This problem concerns a nanobody's grip on a DUF7344 domain-containing protein from Natrinema. The target site is mostly helical and crowded with histidines (H44, H68, H75, H76, with H95 on a nearby strand). Small alanines, A71 and A72, lie among them, and acidic E69 and E93 add negative charge. A binder must therefore satisfy polar rings, shallow greasy patches and acids all at once. Which side chains do that?

Target sequence: MEYETHPPVTDEQTIDTLFALLRNRYRRDVVDILSERESSMPLHDLAAVVATAETGPESDRASTERTHEVAATLHHSHLPKLDDADIVDYDTETHSVTPVRATALAALMRSVENGR

The starting nanobody meets this surface with its three CDR loops and a few framework residues. Residues are numbered sequentially along each chain, and every mutation is in the nanobody.

Starting binder sequence: QVQLVESGGGLVQSGDSLRLSCTASGRLDSDYLVGWYRQAPGKRRELVADILSESFIYYADSVKGRFTISRDNTKDTVYLQMNSLKPEDTAVYYCNAYNLNTSDYYWGKGTQVTVSS

This is the structural model for those sequences.
Amino acid sequence: MEYETHPPVTDEQTIDTLFALLRNRYRRDVVDILSERESSMPLHDLAAVVATAETGPESDRASTERTHEVAATLHHSHLPKLDDADIVDYDTETHSVTPVRATALAALMRSVENGR
Amino acid sequence: QVQLVESGGGLVQSGDSLRLSCTASGRLDSDYLVGWYRQAPGKRRELVADILSESFIYYADSVKGRFTISRDNTKDTVYLQMNSLKPEDTAVYYCNAYNLNTSDYYWGKGTQVTVSS
Repeated sequence: MEYETHPPVTDEQTIDTLFALLRNRYRRDVVDILSERESSMPLHDLAAVVATAETGPESDRASTERTHEVAATLHHSHLPKLDDADIVDYDTETHSVTPVRATALAALMRSVENGR
Repeated sequence: QVQLVESGGGLVQSGDSLRLSCTASGRLDSDYLVGWYRQAPGKRRELVADILSESFIYYADSVKGRFTISRDNTKDTVYLQMNSLKPEDTAVYYCNAYNLNTSDYYWGKGTQVTVSS
């Protein structure tokens, strides 16, 4: 019997891969931040927003030291993972991040949260 | 402006050690994330290790336990000690410095490391 397929995810991602990406808070924050953008964002600016979200309501913004630590963590782990899955385009030579499928993944993320 | 010069590459045998140095013409203060990348023929450039501070260091899984990155800010130099070298470590090794305050970035021209079996 022939299997009828729906259009596949074009980057060969599976639903399991996408949910694995969303298990990490930093990756969820990156997806949210970039889902509202059409243009690239420098690593430092992205890290500042992520680090500030991490501190919660007790602080208006993260310290410079913490922002640098978040930037390093995004750089060596999370942005490469999101890039490998075609969620973002991370240029390791310029350290800039461009959304690719961040809007779609953010919509999936919100759909799961709302439709529980 | 920062210019980076790598040194210490060469031809070695499997199991040997090499120490790479990356010396900056300007200050490599605590605002810089400094890293070593490598590019083998036909492959993408990949991150090997980077260092923000002595308490914030990253290693790729392929080099953990064999390579050690360190930093001497009095000499504006970052080192990569490469032990137990394997043929798959053969690549051009590049130094990168990224200023986390200004987003300025700098690359060295690279130094060749060749590990024969």

The structures and binding outcomes below are all computed by a prediction model; they are plausible guesses, not measurements.

Problem. The starting design is the current lead. In CDR2, L52 packs against target H68 and E69. Rate L52Y: is it predicted to help, hurt, or be neutral?

Solution. Neutral, by prediction; the current lead stays. Y52 hydrogen-bonds to target H68 and packs on H68 and A72, but binder L33 loses its packing on A72. The new polar contact is perhaps offset by that loss.

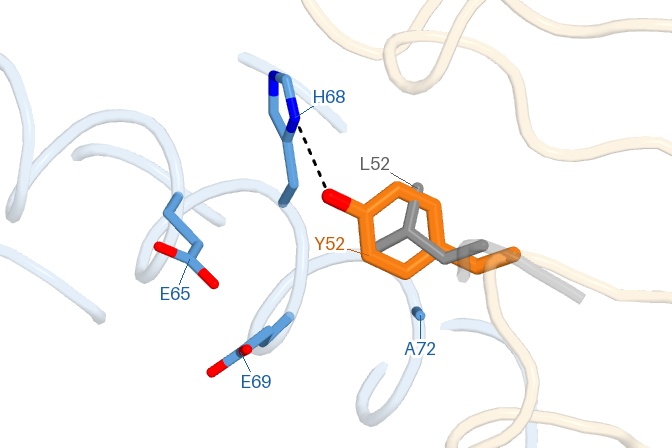
Close-up of L52Y, with the old side chain in gray, the new one in orange, and target residues E65, H68, E69 and A72 in blue. Each close-up shows one of several predicted models, with close polar atoms joined by dashes; the text follows the consensus of the predictions, so the two can differ.

Problem. Also in CDR2, F56 packs on target E69 and A72. Answer with up, down, or flat: how does the F56R mutant affect predicted binding?

Solution. Flat; the lead is unchanged. R56 only grazes target E69 and T73, and L33 again loses A72. Arginine's positive charge suits acidic E69 in principle, which may make up for the lost aromatic packing.

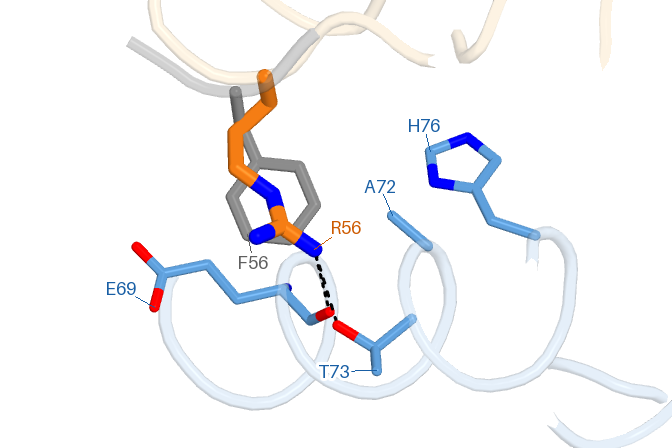
Close-up of F56R, with target residues E69, A72, T73 and H76.

Problem. Y58, in CDR2, packs on target H76, while N96, in CDR3, makes only slight contact with H95. Could I trouble you to assess whether Y58S/N96L is predicted to be a better or a worse binder?

Solution. A much worse binder, by prediction, so the lead stands. The model cannot place this mutant reliably, which leaves no new contacts to compare. Serine is too small to replace tyrosine's aromatic packing, a likely factor, but the two mutations are not separated here.

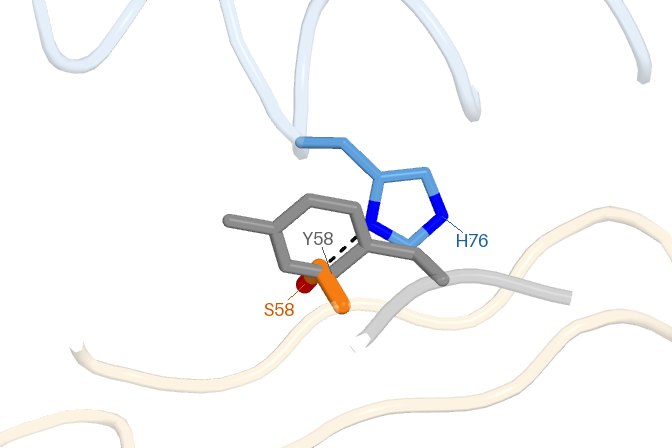
Close-up of Y58S, with target residue H76.

Problem. L33, in CDR1, packs on target A72 and H75. Is predicted binding tighter or looser after L33A?

Solution. Much looser, and the mutation is dropped. The model finds no dependable arrangement for the complex. Alanine is still nonpolar but far smaller, so the probable cost is lost hydrophobic surface.

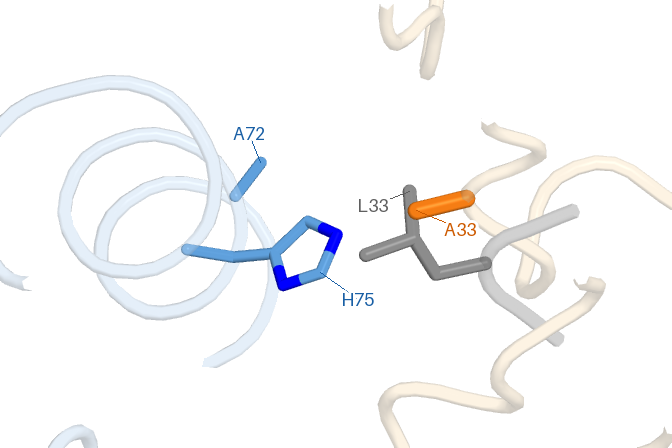
Close-up of L33A, with target residues A72 and H75.

Problem. L100, in CDR3, packs on target H68, and its backbone hydrogen-bonds to H44. If we make L100Y, do we lose predicted affinity?

Solution. Yes, a great deal, and the lead is kept. Again the predicted pose is too uncertain to read contacts from. Tyrosine is bulkier and more polar than leucine, and this spot may not have room for it.

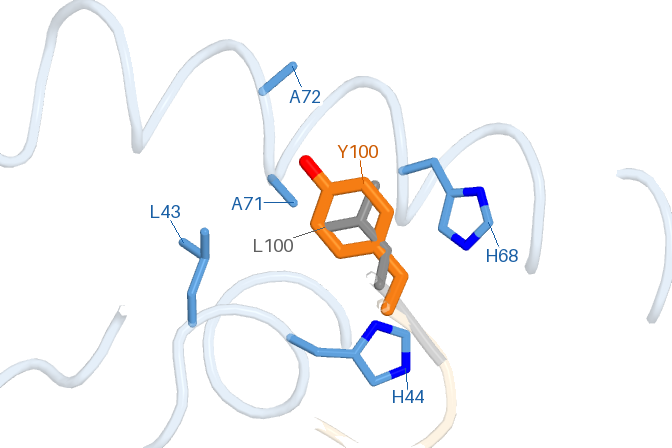
Close-up of L100Y, with target residues L43, H44, H68, A71 and A72.

Problem. S30, in CDR1, sits at the edge of the interface, just within reach of target H68. Rate S30K: a predicted help, hurt, or neutral?

Solution. Neutral, as modelled; the lead remains. K30 settles on no target residue. A long, charged side chain that finds no partner would be expected to change little.

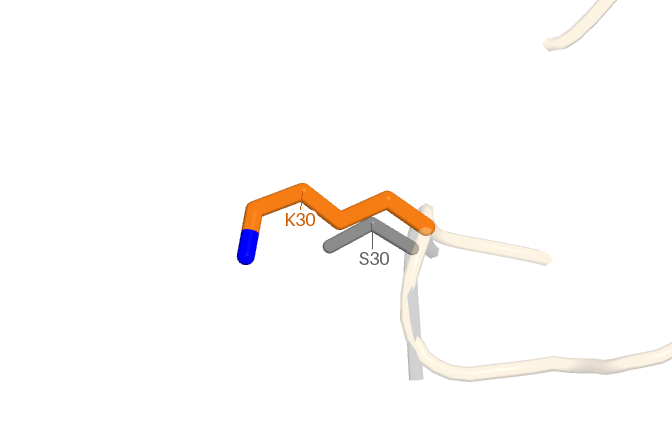
Close-up of S30K, with no target residue near enough to be drawn.

Problem. Y105, late in CDR3, packs on target T94. Up, down, or flat: where does Y105N take predicted binding?

Solution. Up, and Y105N becomes the current lead. The N105 side chain hydrogen-bonds to the backbone of target E93. Elsewhere, R45 now packs on E93, L100 adds packing on A71, and the N101 backbone bonds to H44. A compact polar side chain appears to suit this exposed stretch of backbone.

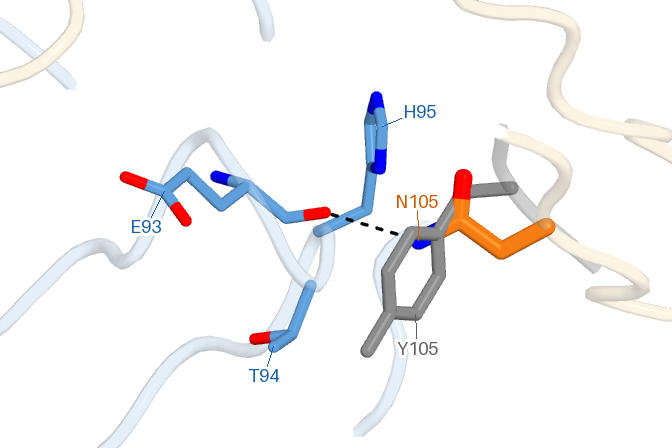
Close-up of Y105N, with target residues E93, T94 and H95.

Problem. L52Y returns, now on the new lead and paired with S103G. L52 packs on target H68 and E69; S103, in CDR3, packs on H44. Is L52Y/S103G predicted to make a better or a worse binder?

Solution. A better one, by prediction, and the double mutant becomes the current lead. Y52 hydrogen-bonds to target H68 and packs on H68 and E69. G103 hardly meets H44, but binder Y98 now both bonds to and packs on that histidine. L100 gives up A71, and N101 its backbone bond to H44. Tyrosine offers H68 both a ring and a polar group, a plausible gain, though the share owed to each mutation is unknown.

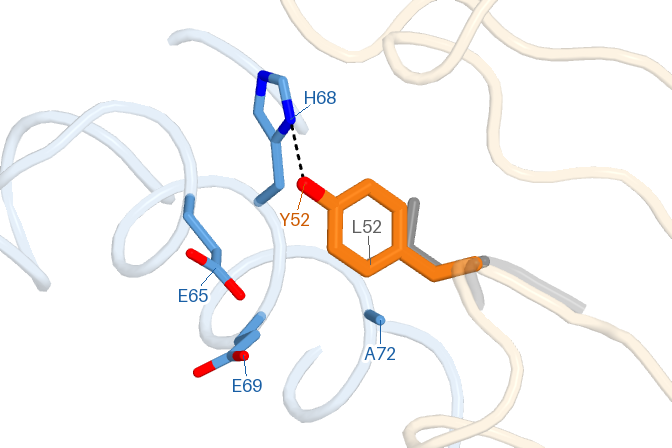
Close-up of L52Y on the later lead, with target residues E65, H68, E69 and A72.

Problem. D50, in CDR2, hydrogen-bonds to target H76 and packs on it; T102, in CDR3, lightly touches H44. Tighter or looser predicted binding after D50Y/T102N?

Solution. Far looser, so the lead holds. No credible placement emerges from the model. D50Y trades a small acid, well matched to histidine, for a bulky neutral ring, which may be the trouble; the pairing leaves T102N's part open.

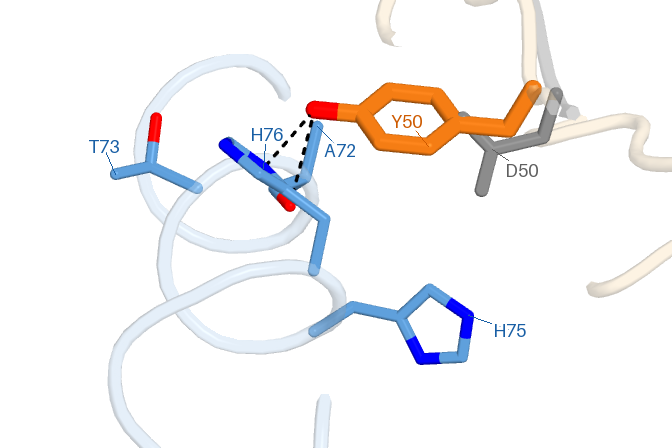
Close-up of D50Y, with target residues A72, T73, H75 and H76.

Problem. N105 in the current lead hydrogen-bonds to the backbone of target E93. If we make N105L, do we lose predicted affinity?

Solution. Yes, affinity is predicted to fall, and N105 stays. L105 packs on target T94 instead. R45 gains a salt bridge with E93, and D50 bonds to H75 while no longer packing on H76. Leucine's side chain cannot hydrogen-bond, so the lost link to E93 is the likely cost.

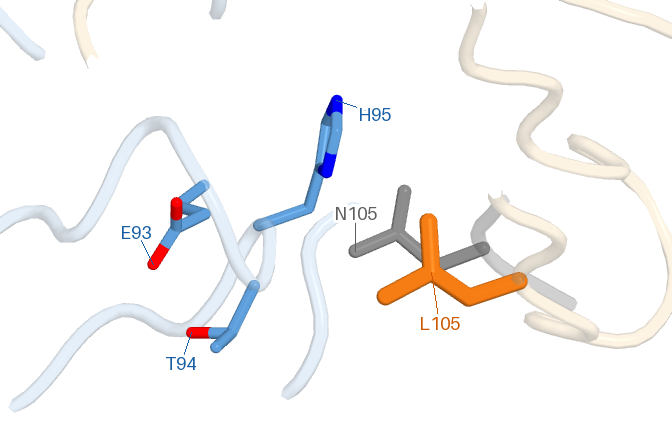
Close-up of N105L, with target residues E93, T94 and H95.

Problem. L100 packs on target H68, and T102 lies lightly against H44. Rate L100M/T102S: is the pair predicted to help, hurt, or be neutral?

Solution. Neutral, by prediction; the lead does not change. M100 still packs on H68 and S102 still brushes H44. Y37 shifts its bond from H75 to the backbone of T92, while D50 and Y98 lose some packing on H76 and H44. Methionine is nonpolar and near leucine's size, which probably explains the tolerance.

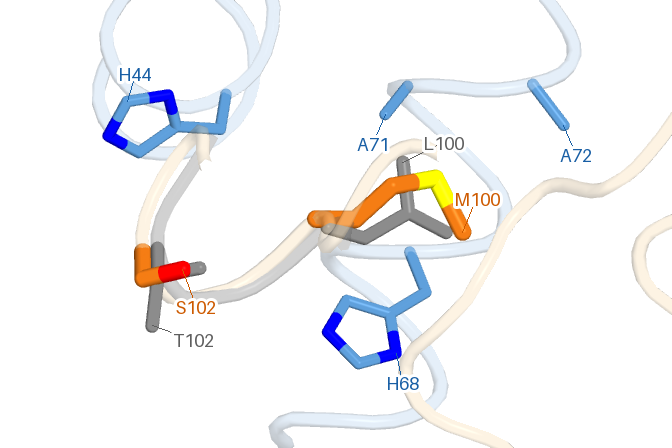
Close-up of L100M and T102S, with target residues H44, H68, A71 and A72.

Problem. G103, in CDR3, makes only faint contact with target H44. Up, down, or flat: what does the G103L mutant do to predicted binding?

Solution. Down, steeply, and the lead is retained. The model loses confidence in how the partners fit together. Leucine adds bulk where glycine has no side chain, so crowding is a reasonable suspicion.

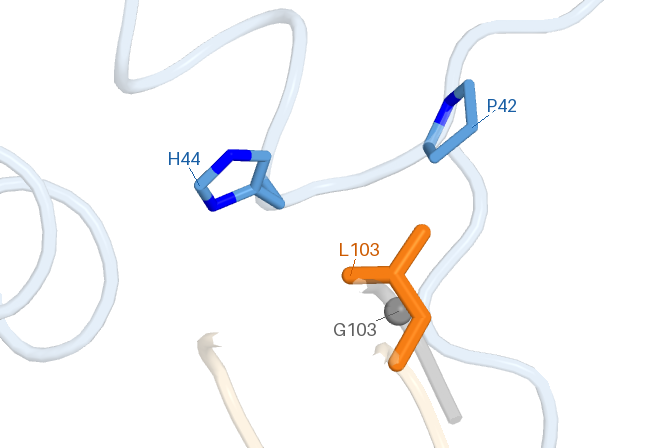
Close-up of G103L, with target residues P42 and H44.

Problem. In the current lead, F56 packs on target E69, A72 and H76. Is F56K predicted to make a better or a worse binder?

Solution. Neither; the two are predicted to be comparable, and F56 stays. K56 packs only on A72. Y37 moves its bond from H75 to the backbone of T92, D50 trades packing on H76 for a bond to H75, and W107 loses its bond to the E93 backbone. As with arginine, a positive charge near E69 may compensate for the missing ring.

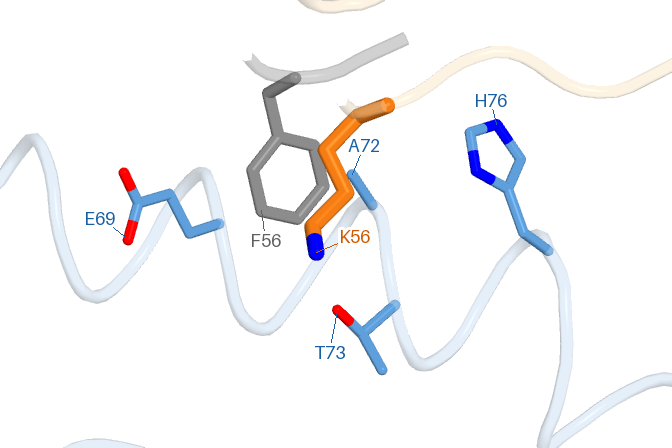
Close-up of F56K, with target residues E69, A72, T73 and H76.

Problem. L100 packs on target H68. Is predicted binding tighter or looser after L100I?

Solution. Looser, and the lead is kept. I100 packs on both H68 and A71, so its own contacts do not explain the decline. Y52 does lose its packing on E69. Isoleucine matches leucine in size and greasiness but branches closer to the backbone, so shape may matter here.

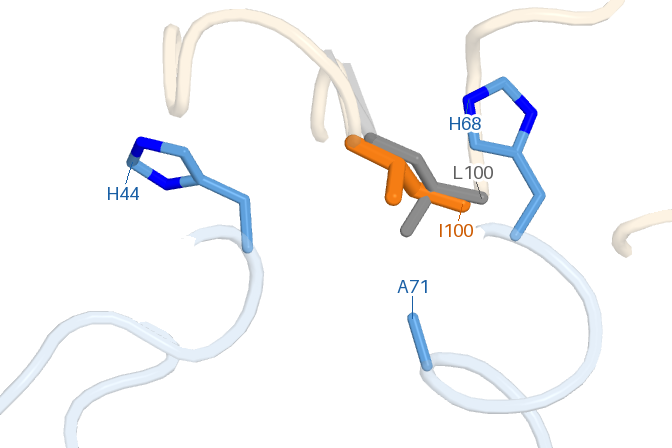
Close-up of L100I, with target residues H44, H68 and A71.

Problem. N96 sits at the margin, scarcely meeting target H95. If we make N96S, do we lose predicted affinity?

Solution. No, affinity is predicted to hold; the lead stays as it is. S96 has no lasting target contact. Y37 swaps H75 for the T92 backbone, and W107 drops its bond to the E93 backbone. One small polar residue replaces another where little contact existed, so little change is expected.

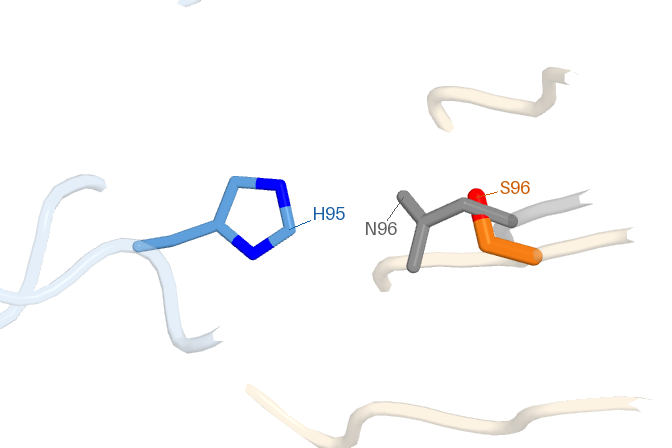
Close-up of N96S, with target residue H95.

Problem. D31, in CDR1, and L100 both pack on target H68. Rate D31E/L100P: help, hurt, or neutral, by prediction?

Solution. Hurts, badly, so the lead survives. E31 and P100 still pack on H68, and P100 adds A71, yet Y98 loses both its packing on H44 and its bond to that side chain. Proline's rigidity may disturb the loop, but neither mutation is tested alone.

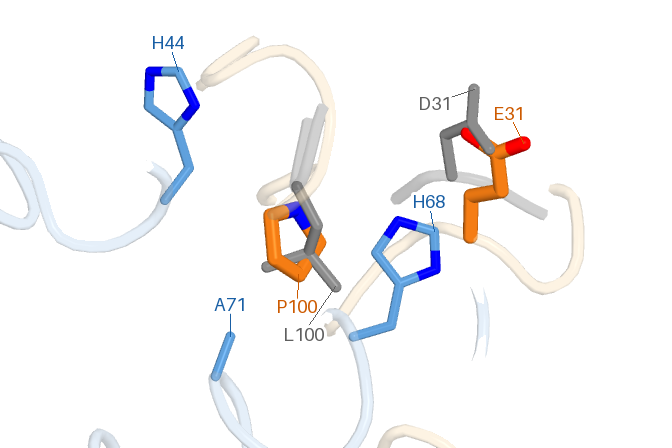
Close-up of L100P and D31E, with target residues H44, H68 and A71.

Problem. N101 hydrogen-bonds to target H68, and G103 barely reaches H44. Up, down, or flat: how does N101T/G103F change predicted binding?

Solution. Down, by a wide margin; the lead remains. T101 keeps the bond to H68, and F103 packs on H44, but Y98 loses its packing on H44 and both hydrogen bonds there. The bulky phenylalanine may be displacing Y98, though the mutations come as a pair.

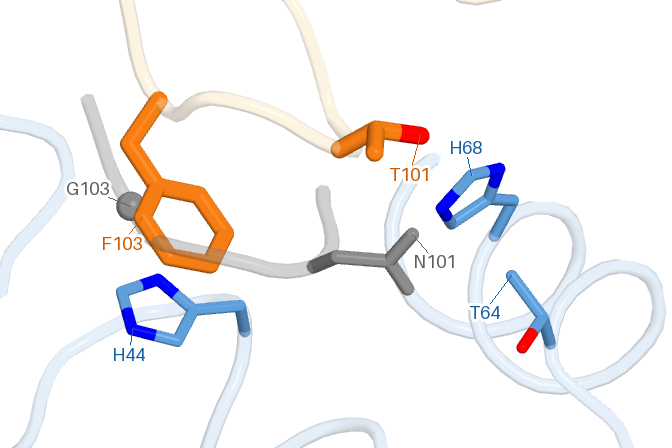
Close-up of N101T and G103F, with target residues H44, T64 and H68.

Problem. F56 packs on target E69, A72 and H76. Is F56Y predicted to give a better or a worse binder?

Solution. A better one, by prediction, and F56Y joins the current lead. Y56 keeps E69 and A72 but not H76. R45 forms a salt bridge with E93, D50 bonds to H75, and Y37 turns from H75 to the T92 backbone. Tyrosine keeps the aromatic ring and adds a polar group, a sensible match for a patch that is part greasy, part charged.

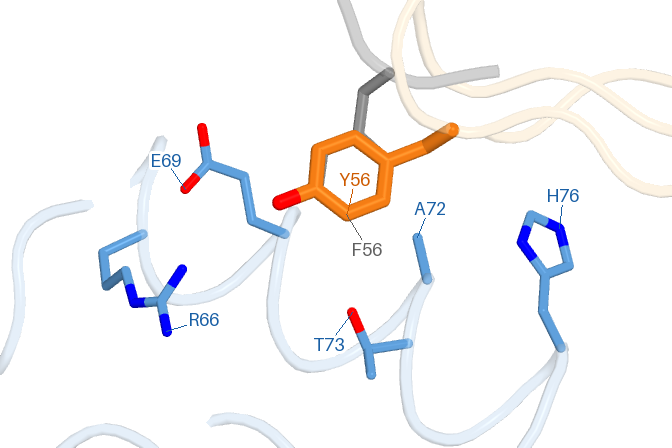
Close-up of F56Y, with target residues R66, E69, A72, T73 and H76.

Problem. Y56 now packs on target E69 and A72. Is predicted binding tighter or looser after Y56S?

Solution. Looser, so Y56 stays. S56 does little more than brush A72. Serine keeps a hydroxyl but has no ring, which suggests that the aromatic surface matters.

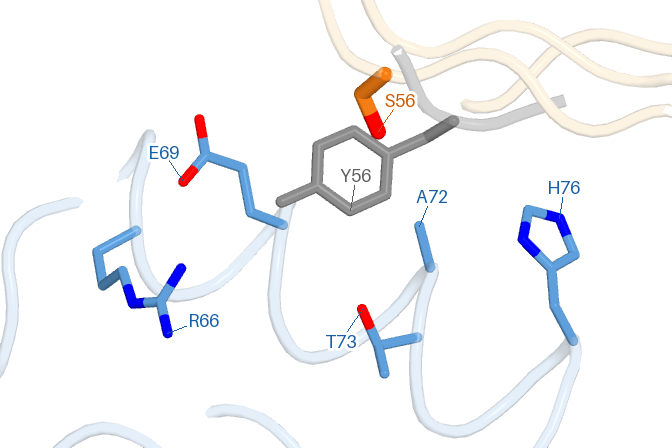
Close-up of Y56S, with target residues R66, E69, A72, T73 and H76.

The best design overall carries L52Y/F56Y/S103G/Y105N and is predicted to bind far better than the starting nanobody.

Final binder sequence: QVQLVESGGGLVQSGDSLRLSCTASGRLDSDYLVGWYRQAPGKRRELVADIYSESYIYYADSVKGRFTISRDNTKDTVYLQMNSLKPEDTAVYYCNAYNLNTGDNYWGKGTQVTVSS

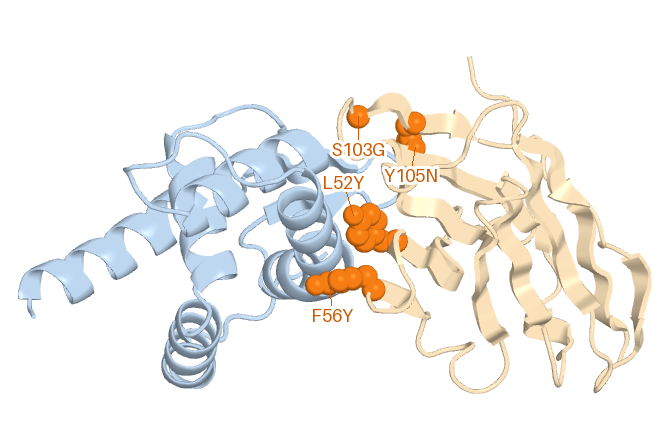
The whole final complex, with the target in pale blue, the binder in pale orange, and the side chains that differ from the start as orange spheres.

What, then, does this target want from a binder? The predictions favor a nonpolar, leucine-like side chain at 100 against target H68: methionine is tolerated alongside T102S, isoleucine is worse, and tyrosine is much worse. They also favor keeping L33 at full size over A72 and H75. At 56, tyrosine ranks best, phenylalanine, lysine and arginine are serviceable, and serine is too small. At 105, a side chain that can hydrogen-bond to the E93 backbone is preferred, as asparagine does; leucine is worse.

Other lessons are less certain. Y52 engages H68 well, but L52Y is neutral alone on the starting design and gains only beside S103G on a later lead. Position 103 seems to want a very small residue: leucine fails alone, and phenylalanine fails beside N101T. Y58 and D50, which meet H75 and H76, are best left alone, although their replacements were tested only in pairs. Y98 is never mutated, but two strongly weakened mutants lose its contacts with H44, so it deserves protection. Positions 30 and 96 carry little: S30K and N96S are both neutral.

Overall, the predictions favor tyrosines and small polar or acidic groups for the histidines, and compact nonpolar side chains beside the alanines. They warn against bulk at 100 and 103, and against trimming the side chains at 33 and 56.